Designing a minibinder against a Bradyrhizobium exonuclease

The target was a protein annotated as a 3'-5' exonuclease from Bradyrhizobium, possibly just one domain of it. The site was a surface of helices flanked by a strand and loops, mixing hydrophobic side chains with lysine and arginine. Nothing was tested at the bench: the structures and all effects on binding were computed.

Target sequence: MSIDAEAHCVAEWFLDRKKAGYEWSQMACLYPEHWIGGRVAQILSGHGAPIDIAKDNRNRVSVKRVAVRFLSMHSAKGLEFPCVAIAGLGLLGRHGETVEECVRLTYVGVTRATHEALLTYSSESALVQRLIAWPAPRRRSFTR

Starting binder, 76 residues: MKVEIIEAYNPKDLPEVDDVKIYEDPFVEVEIDGIKYRGFKLYHDGFVRLLLFSKDGKLLILRFKTEEEAEEFLKR

Predicted structure:
Amino acid sequence: MSIDAEAHCVAEWFLDRKKAGYEWSQMACLYPEHWIGGRVAQILSGHGAPIDIAKDNRNRVSVKRVAVRFLSMHSAKGLEFPCVAIAGLGLLGRHGETVEECVRLTYVGVTRATHEALLTYSSESALVQRLIAWPAPRRRSFTR
Amino acid sequence: MKVEIIEAYNPKDLPEVDDVKIYEDPFVEVEIDGIKYRGFKLYHDGFVRLLLFSKDGKLLILRFKTEEEAEEFLKR
Repeated sequence: MSIDAEAHCVAEWFLDRKKAGYEWSQMACLYPEHWIGGRVAQILSGHGAPIDIAKDNRNRVSVKRVAVRFLSMHSAKGLEFPCVAIAGLGLLGRHGETVEECVRLTYVGVTRATHEALLTYSSESALVQRLIAWPAPRRRSFTR
Repeated sequence: MKVEIIEAYNPKDLPEVDDVKIYEDPFVEVEIDGIKYRGFKLYHDGFVRLLLFSKDGKLLILRFKTEEEAEEFLKR
């Protein structure tokens, strides 16, 4: 529901992945807006997890770091992780992106995950509405 | 939405934004084994693909050789 609750949901999911036996380096958080990624990273760091927040850089060598990777959905080119969370799906399209662009980013983002993915939202977008507006109850920011 | 990947056919080439073609109305719905899925129809890596999310947060990524095959699947 709230943006802060969404960020906590995402952080909790990564902590659960650690408990399930995944290493921090096998986890990535993708987002369309830096501030939601920053909030997730802040919460997760408060629980002792090492964090690697990628800048909008094209040359990175941090793949070997023991850290949860945080990067823009637009910067995930060529990357792949066992566990991927996409935080802030409701924020896609806010800058005039077409539905087609949002679908491409979502598909590319989800396919960065090899084992498990989490998709969260706290606000409605055209994309989220098409997922929840079909005659079904409104989807939550996380599901168990 | 927590998404558990139940079945995924990974493409040979990891998808990138420029490699994915989107149909004019990409949104689809289908019922599989009593479970409703919603998602997207797209084209990538030589196949028509369906990226499908269930109400319970399950993910299927299916592939078809042709759009006709995909549309026949969606009509079931």

At the start, the binder's loop from L14 to I22 ran past the target's R104, Y107, R112 and K77. The binder's sheet, including F27, F40, L42 and F53, faced the target's V103, Y107, L119 and L127. A script chose the replacements, and each trial was built on and compared with the best design so far, the incumbent. Replacements always refer to the binder, and each contact runs from a binder residue to a target residue.

Trial 1. With V3I and L42K, predicted affinity fell sharply, and no reliable complex emerged. V3 had made no lasting contact, whereas L42 had rested against the target's Y107. Putting a charge in that hydrophobic contact was the likelier problem, though it was not tested alone.

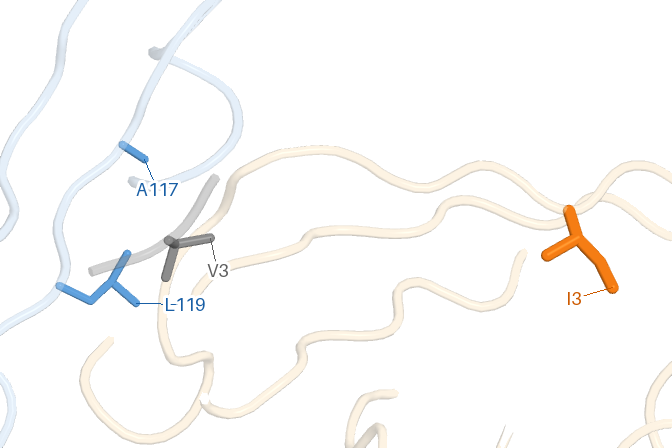
V3I overlaid on the earlier pose near target A117 and L119, with the old side chain gray, the new one orange and target residues blue. The close-ups each come from a single predicted structure, whose polar contacts are dashed; a bond that most other predictions lack is treated as absent in the text.

Trial 2. L14P, P15L, F27P and R49Y were strongly disfavored by the calculation, which found no convincing pose. P15 had touched the target's Y107 and T111, and F27 had covered V99, V103, L127 and R130. Proline lacks a backbone NH and may have disrupted the strand at 27, while the other replacements may have reshaped the loop.

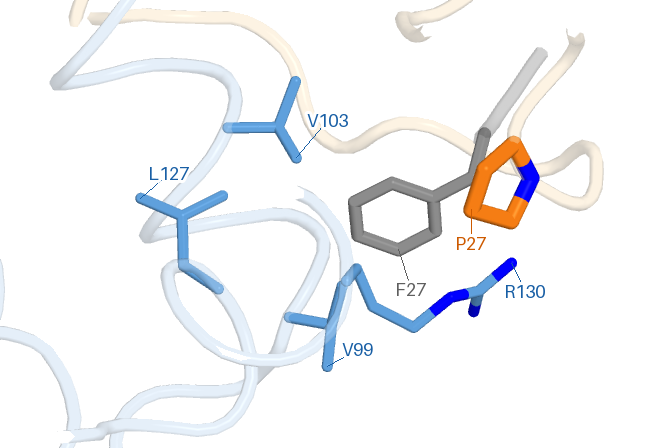
F27P overlaid on the earlier pose, with target V99, V103, L127 and R130.

Trial 3. M1Q and E16D left predicted affinity about level, and the incumbent stayed. Position 1 made no steady contact either way. E16 had formed a salt bridge with the target's R112 and a hydrogen bond to the G78 backbone; the shorter aspartate only grazed K77 in a shifted pose. Those bonds appeared dispensable here, perhaps offset as P26 met target V99.

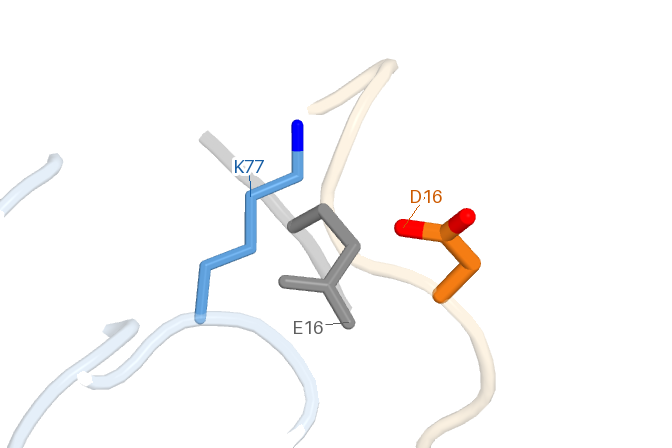
E16D near target K77, with the old binder overlaid on the new pose.

Trial 4. L14D, E29F, R49F and S54D were predicted to impair binding. L14 had nestled against the target's G78 and R112, but aspartate met K77 instead, and P15 left Y107 as the pose moved. F29 added contact with the target's P135, which evidently did not compensate.

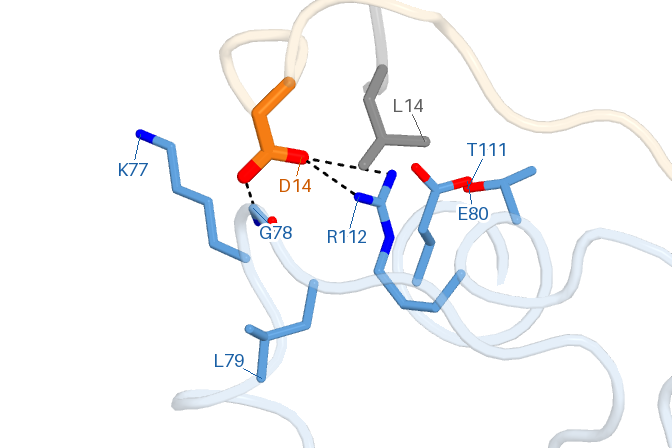
L14D with target K77, G78 and R112.

Trial 5. Under M1Q, I22Y, R38I and L42F, predicted affinity dropped steeply, leaving no trustworthy pose. I22 and L42 had fitted against the target helix bearing V103 and Y107, where aromatic rings may have been too bulky. Isoleucine at 38 also could not supply arginine's side-chain hydrogen bond to the target's L131 backbone.

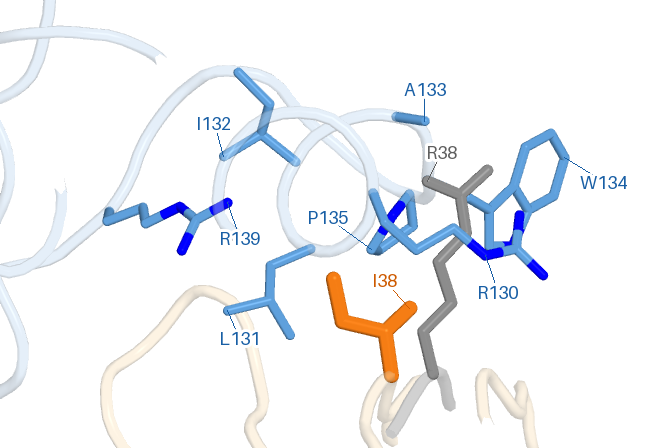
R38I with target R130, L131 and W134.

Trial 6. L14I, E16S, R38E and F40Y were predicted to impair binding severely, and the binder could not be placed with confidence. R38E reversed a charge beside the target's L131 backbone, and F40Y added a hydroxyl to a ring that had lain against V103, T106 and L127. Either could have been costly, as could the loop changes.

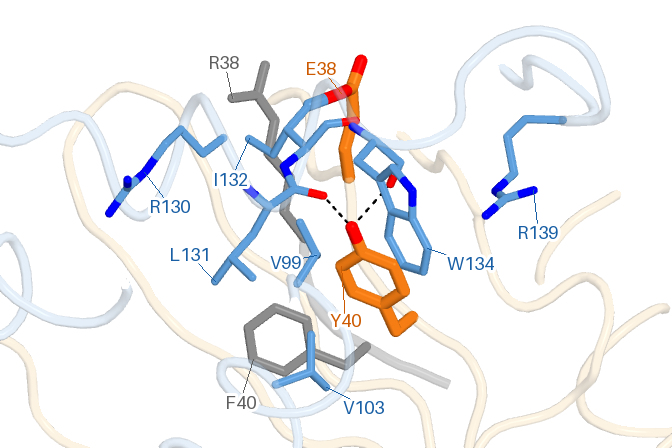
F40Y and R38E with target V103, R130, L131 and W134.

Trial 7. V17K and F27K lowered predicted affinity. In a shifted pose, K17 kept contact with the target's R104 and added a backbone hydrogen bond to it. K27, however, gave up the phenylalanine's contacts with V99, V103 and L127 and sat near the target's positive R130. Lost hydrophobic cover and charge repulsion plausibly outweighed the gain.

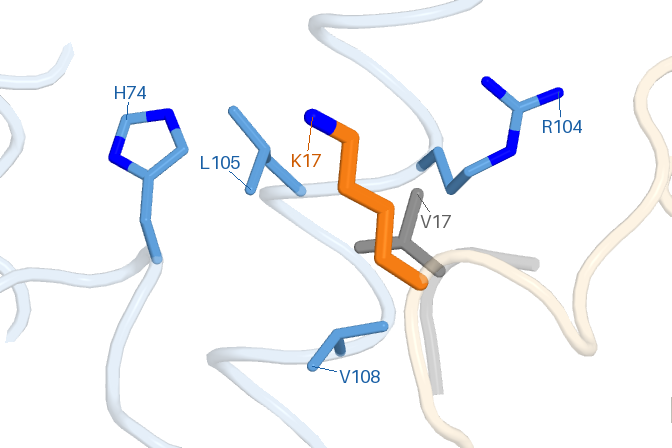
V17K with target R104, L105 and V108.

Trial 8. With E4F and A8H, predicted affinity rose, and this design became the incumbent. E4 had made no steady contact, but phenylalanine settled against the target's L119 and I132, while H8 only brushed H115. The pose shifted, bringing M1 to the target's E6 and C9, and K2 to Y121. The ring probably helped seat the first strand on hydrophobic surface, although the pair was not separated.

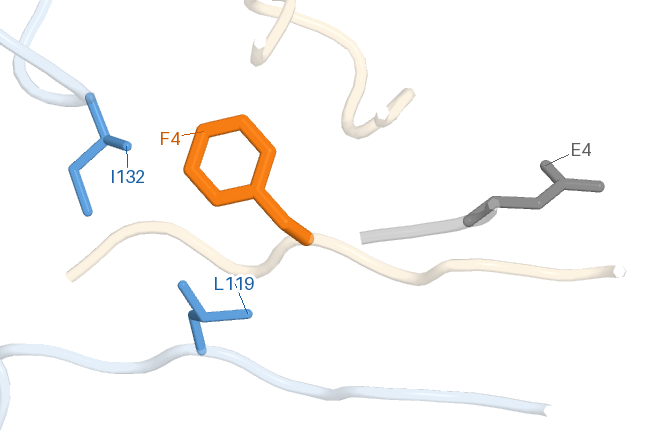
E4F with target L119 and I132, the old binder overlaid on the new pose.

Trial 9. L14R, F27M, Y37I and F53M were heavily disfavored by the calculation. R14 gained a salt bridge with the target's E80. Yet M27 kept only R130 of its former partners, and M53 traded L119 and I132 for L131. Flexible methionines seemed poor substitutes for the broad rings.

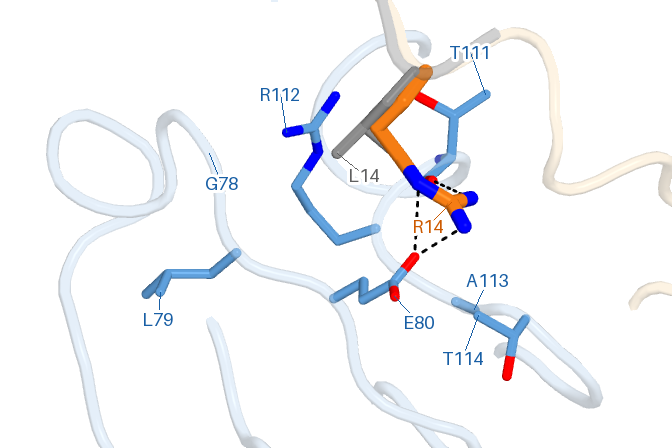
L14R with target G78, E80, T111 and R112.

Trial 10. After E7D and Y9L, predicted affinity fell. Position 7 barely reached the target in either form. Y9 had spanned the target's T111, A113 and T114, whereas leucine met only A113. P15 also lost its contacts with Y107, T111 and R112, suggesting that the tyrosine had helped position the loop.

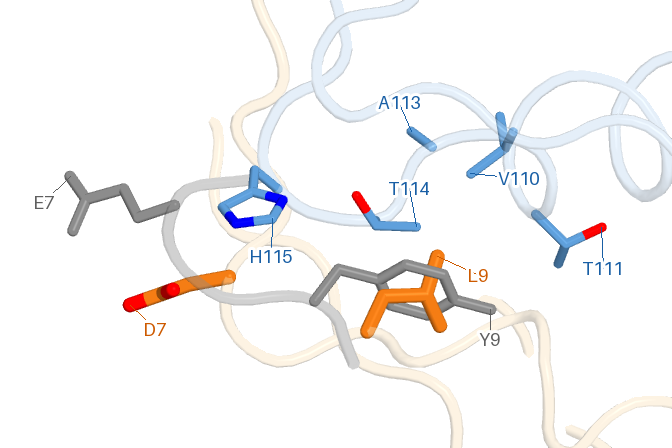
Y9L and E7D with target T111, A113, T114 and H115.

Trial 11. F4Y and F53N were predicted to weaken binding. Both phenylalanines had pressed against the target's L119 and I132. Y4 kept only L119, and the small, polar N53 merely skimmed L131, I132 and W134. This patch seemed to prefer purely hydrophobic partners.

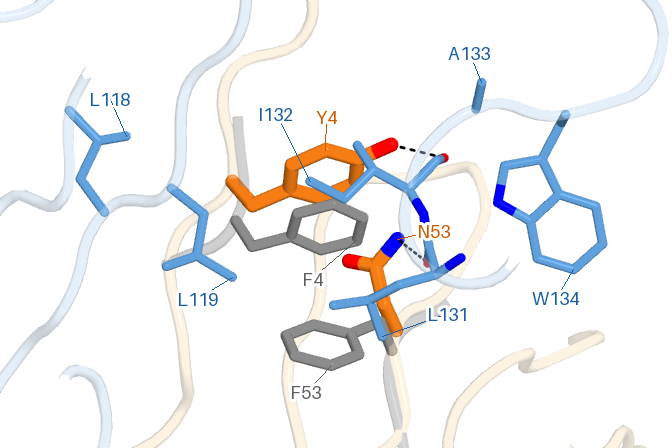
F4Y and F53N with target L119, L131, I132 and W134.

Trial 12. F4A, P15E, P26L and Y37F brought a large fall in predicted affinity. Alanine scarcely reached the target's L119, and E15 lost proline's contacts with Y107, T111 and R112. Positions 26 and 37 remained marginal, so the losses at 4 and 15 were the more plausible causes.

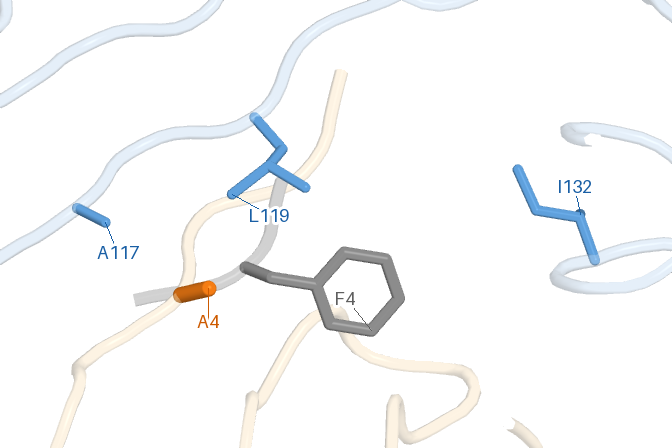
F4A with target A117, L119 and I132.

Trial 13. L14M, E16R, F27L and L51I were predicted to impair binding greatly. I51 still met the target's Y107, but M14 retained only R112 and L27 only R130. R16 lost steady contact altogether, perhaps repelled by the target's K77 and R112. The pose moved, and I6 lost its backbone hydrogen bond with target A117.

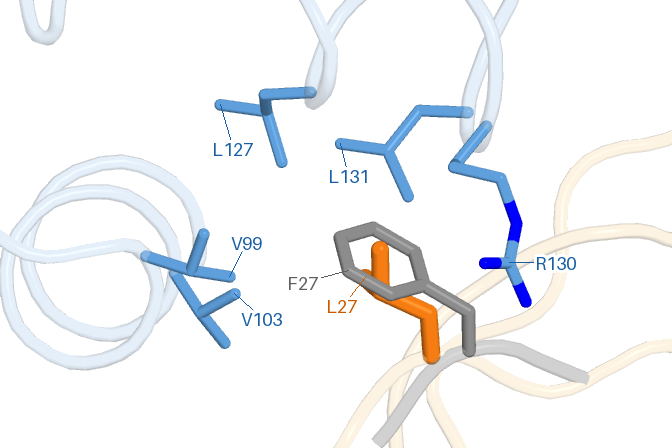
F27L with target V99, V103, L127 and R130.

Trial 14. V17I and F40V made little difference to predicted affinity and were not carried forward. I17 stayed against the target's R104 and exchanged V108 for L105. V40 lost T106 and L127 but held V103 and L131, so a smaller hydrophobic residue seemed tolerable there in this pairing.

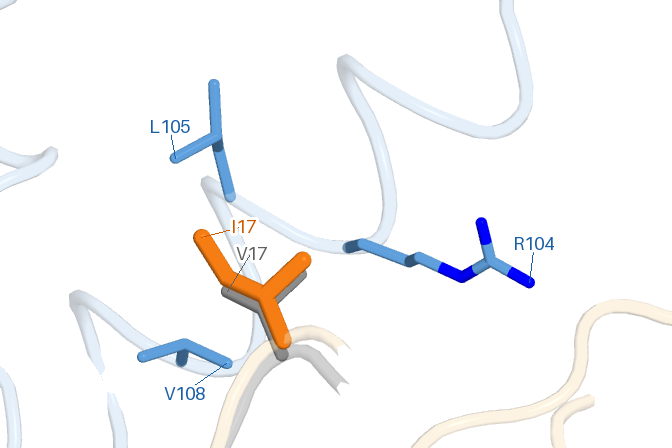
V17I with target R104, L105 and V108.

Trial 15. With F4E, Y9F, P11V and F27Y, predicted affinity fell a long way. Neither E4 nor F9 held a steady contact, and Y27 lost the target's V103 and L127. V11 gained contacts around the target's T111 and R112, apparently too little to make up for these losses.

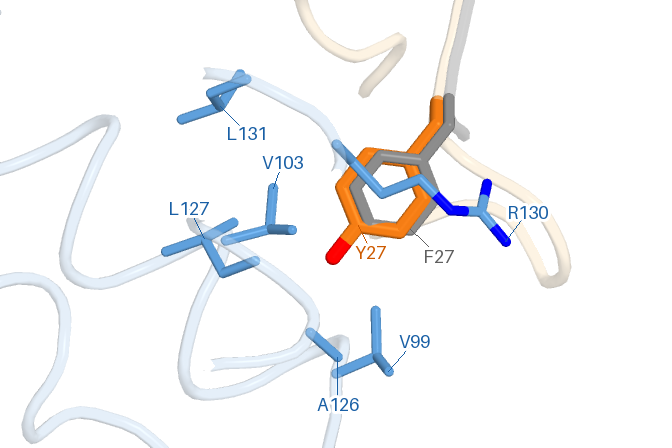
F27Y with target V99, V103, L127 and R130.

Trial 16. D18E, E29D, H44Y and L60E were favored by the calculation and all entered the incumbent. D18 had lacked a steady partner, but the longer glutamate formed a salt bridge with the target's K77. D29 grazed R138, Y44 touched Y107 less than histidine had, and E60 stayed clear of the target. Y9 gained a backbone hydrogen bond with target H115, and R38 one to the R130 backbone. These polar gains may have outweighed lost packing, including F4 with I132 and F27 with L127.

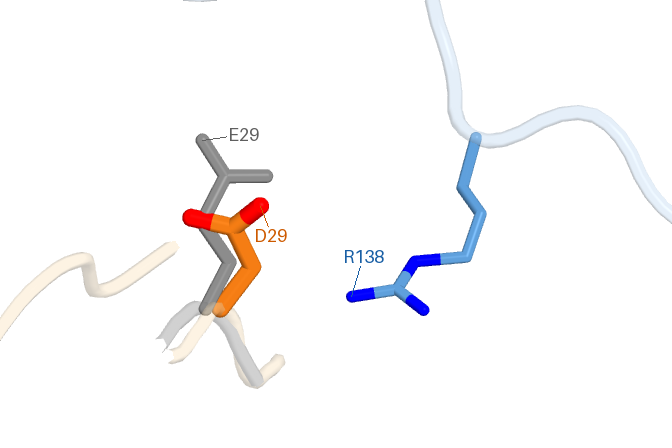
E29D with target R138.

Trial 17. I5Q, E7K, K12P and R76Q were predicted to improve binding and gave the next incumbent. Q5 kept isoleucine's contact with the target's L118 and added a hydrogen bond to W13. E7 had sat near the target's like-charged E116, and lysine lay against it without that repulsion. Positions 12 and 76 made no steady contact, making the strand changes the likelier contributors.

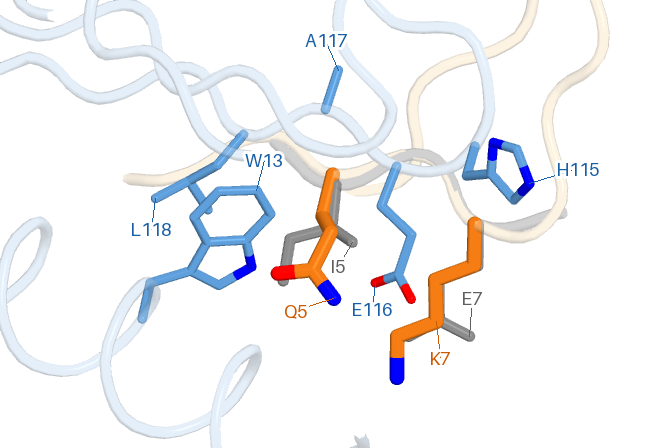
I5Q and E7K with target W13, E116 and L118.

Trial 18. I6Y, E16A, V17I and L59I reduced predicted affinity. I17 kept the same partners, and Y6 added the target's V110 as I59 lost it. A16 gave up the bonds to G78 and R112, and Q5 lost its bond to W13. Since E16D had shed the same loop bonds without a predicted penalty, their loss alone was an incomplete explanation.

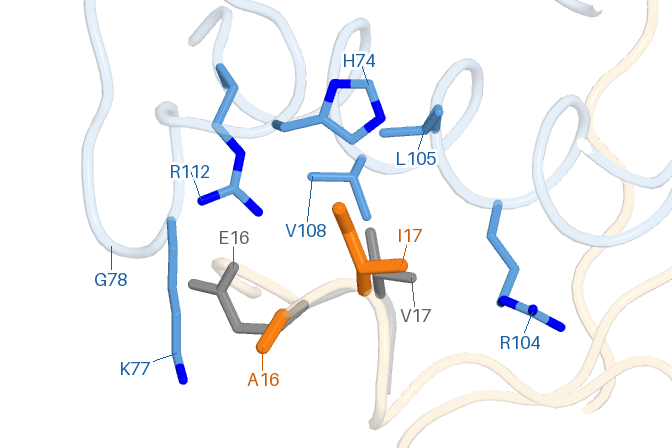
V17I and E16A with target K77, G78, R104 and R112.

Trial 19. F27A and F53E were strongly disfavored by the calculation, and no dependable pose remained. F27 had covered the target's V99 and R130, and F53 its L119 and L131. Removing one ring and replacing the other with a charge probably stripped away too much hydrophobic contact.

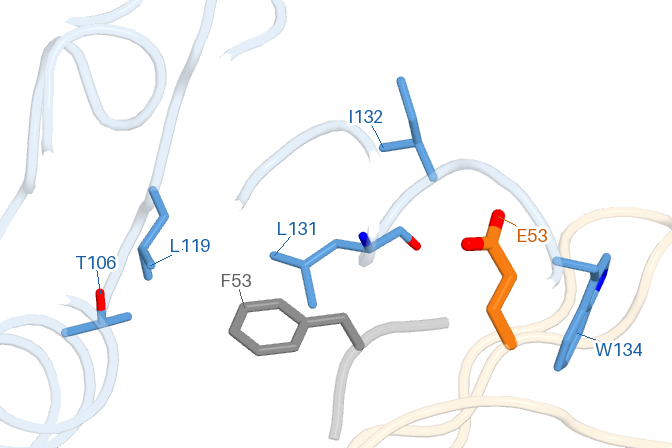
F53E overlaid on the earlier pose, with target L119, L131 and I132.

The best design overall came from trial 17 and carried the replacements of trials 8, 16 and 17. Its predicted binding was far better than the starting binder's, and its interface was modelled with confidence.

Final binder: MKVFQIKHYNPPDLPEVEDVKIYEDPFVDVEIDGIKYRGFKLYYDGFVRLLLFSKDGKLEILRFKTEEEAEEFLKQ

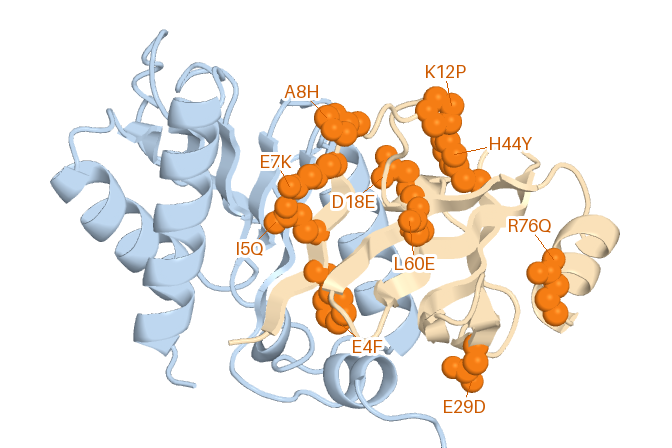
The final complex, with the target pale blue, the binder pale orange and side chains that differ from the start as orange spheres.

The predictions favored a binder whose first strand paired with the target's backbone from H115 to Y121. Along it, they favored phenylalanine at 4, glutamine at 5 for the target's W13, lysine at 7 beside E116, and tyrosine at 9. In the binder's loop, they favored L14 and P15 against the target's R112, with acidic residues at 16 and 18 facing K77 and R112. Across the sheet, they favored phenylalanines at 27 and 53, hydrophobic side chains at 40, 42 and 51 against the target's V103, Y107 and L131, and arginine at 38 to bond with the target's backbone.

Designs that shrank or added polarity to the phenylalanines at 4, 27 or 53 were consistently disfavored, as were those that put a positive charge at 16 or 27, near the target's arginines. Because replacements always came in groups, each of these preferences remained an inference about its position.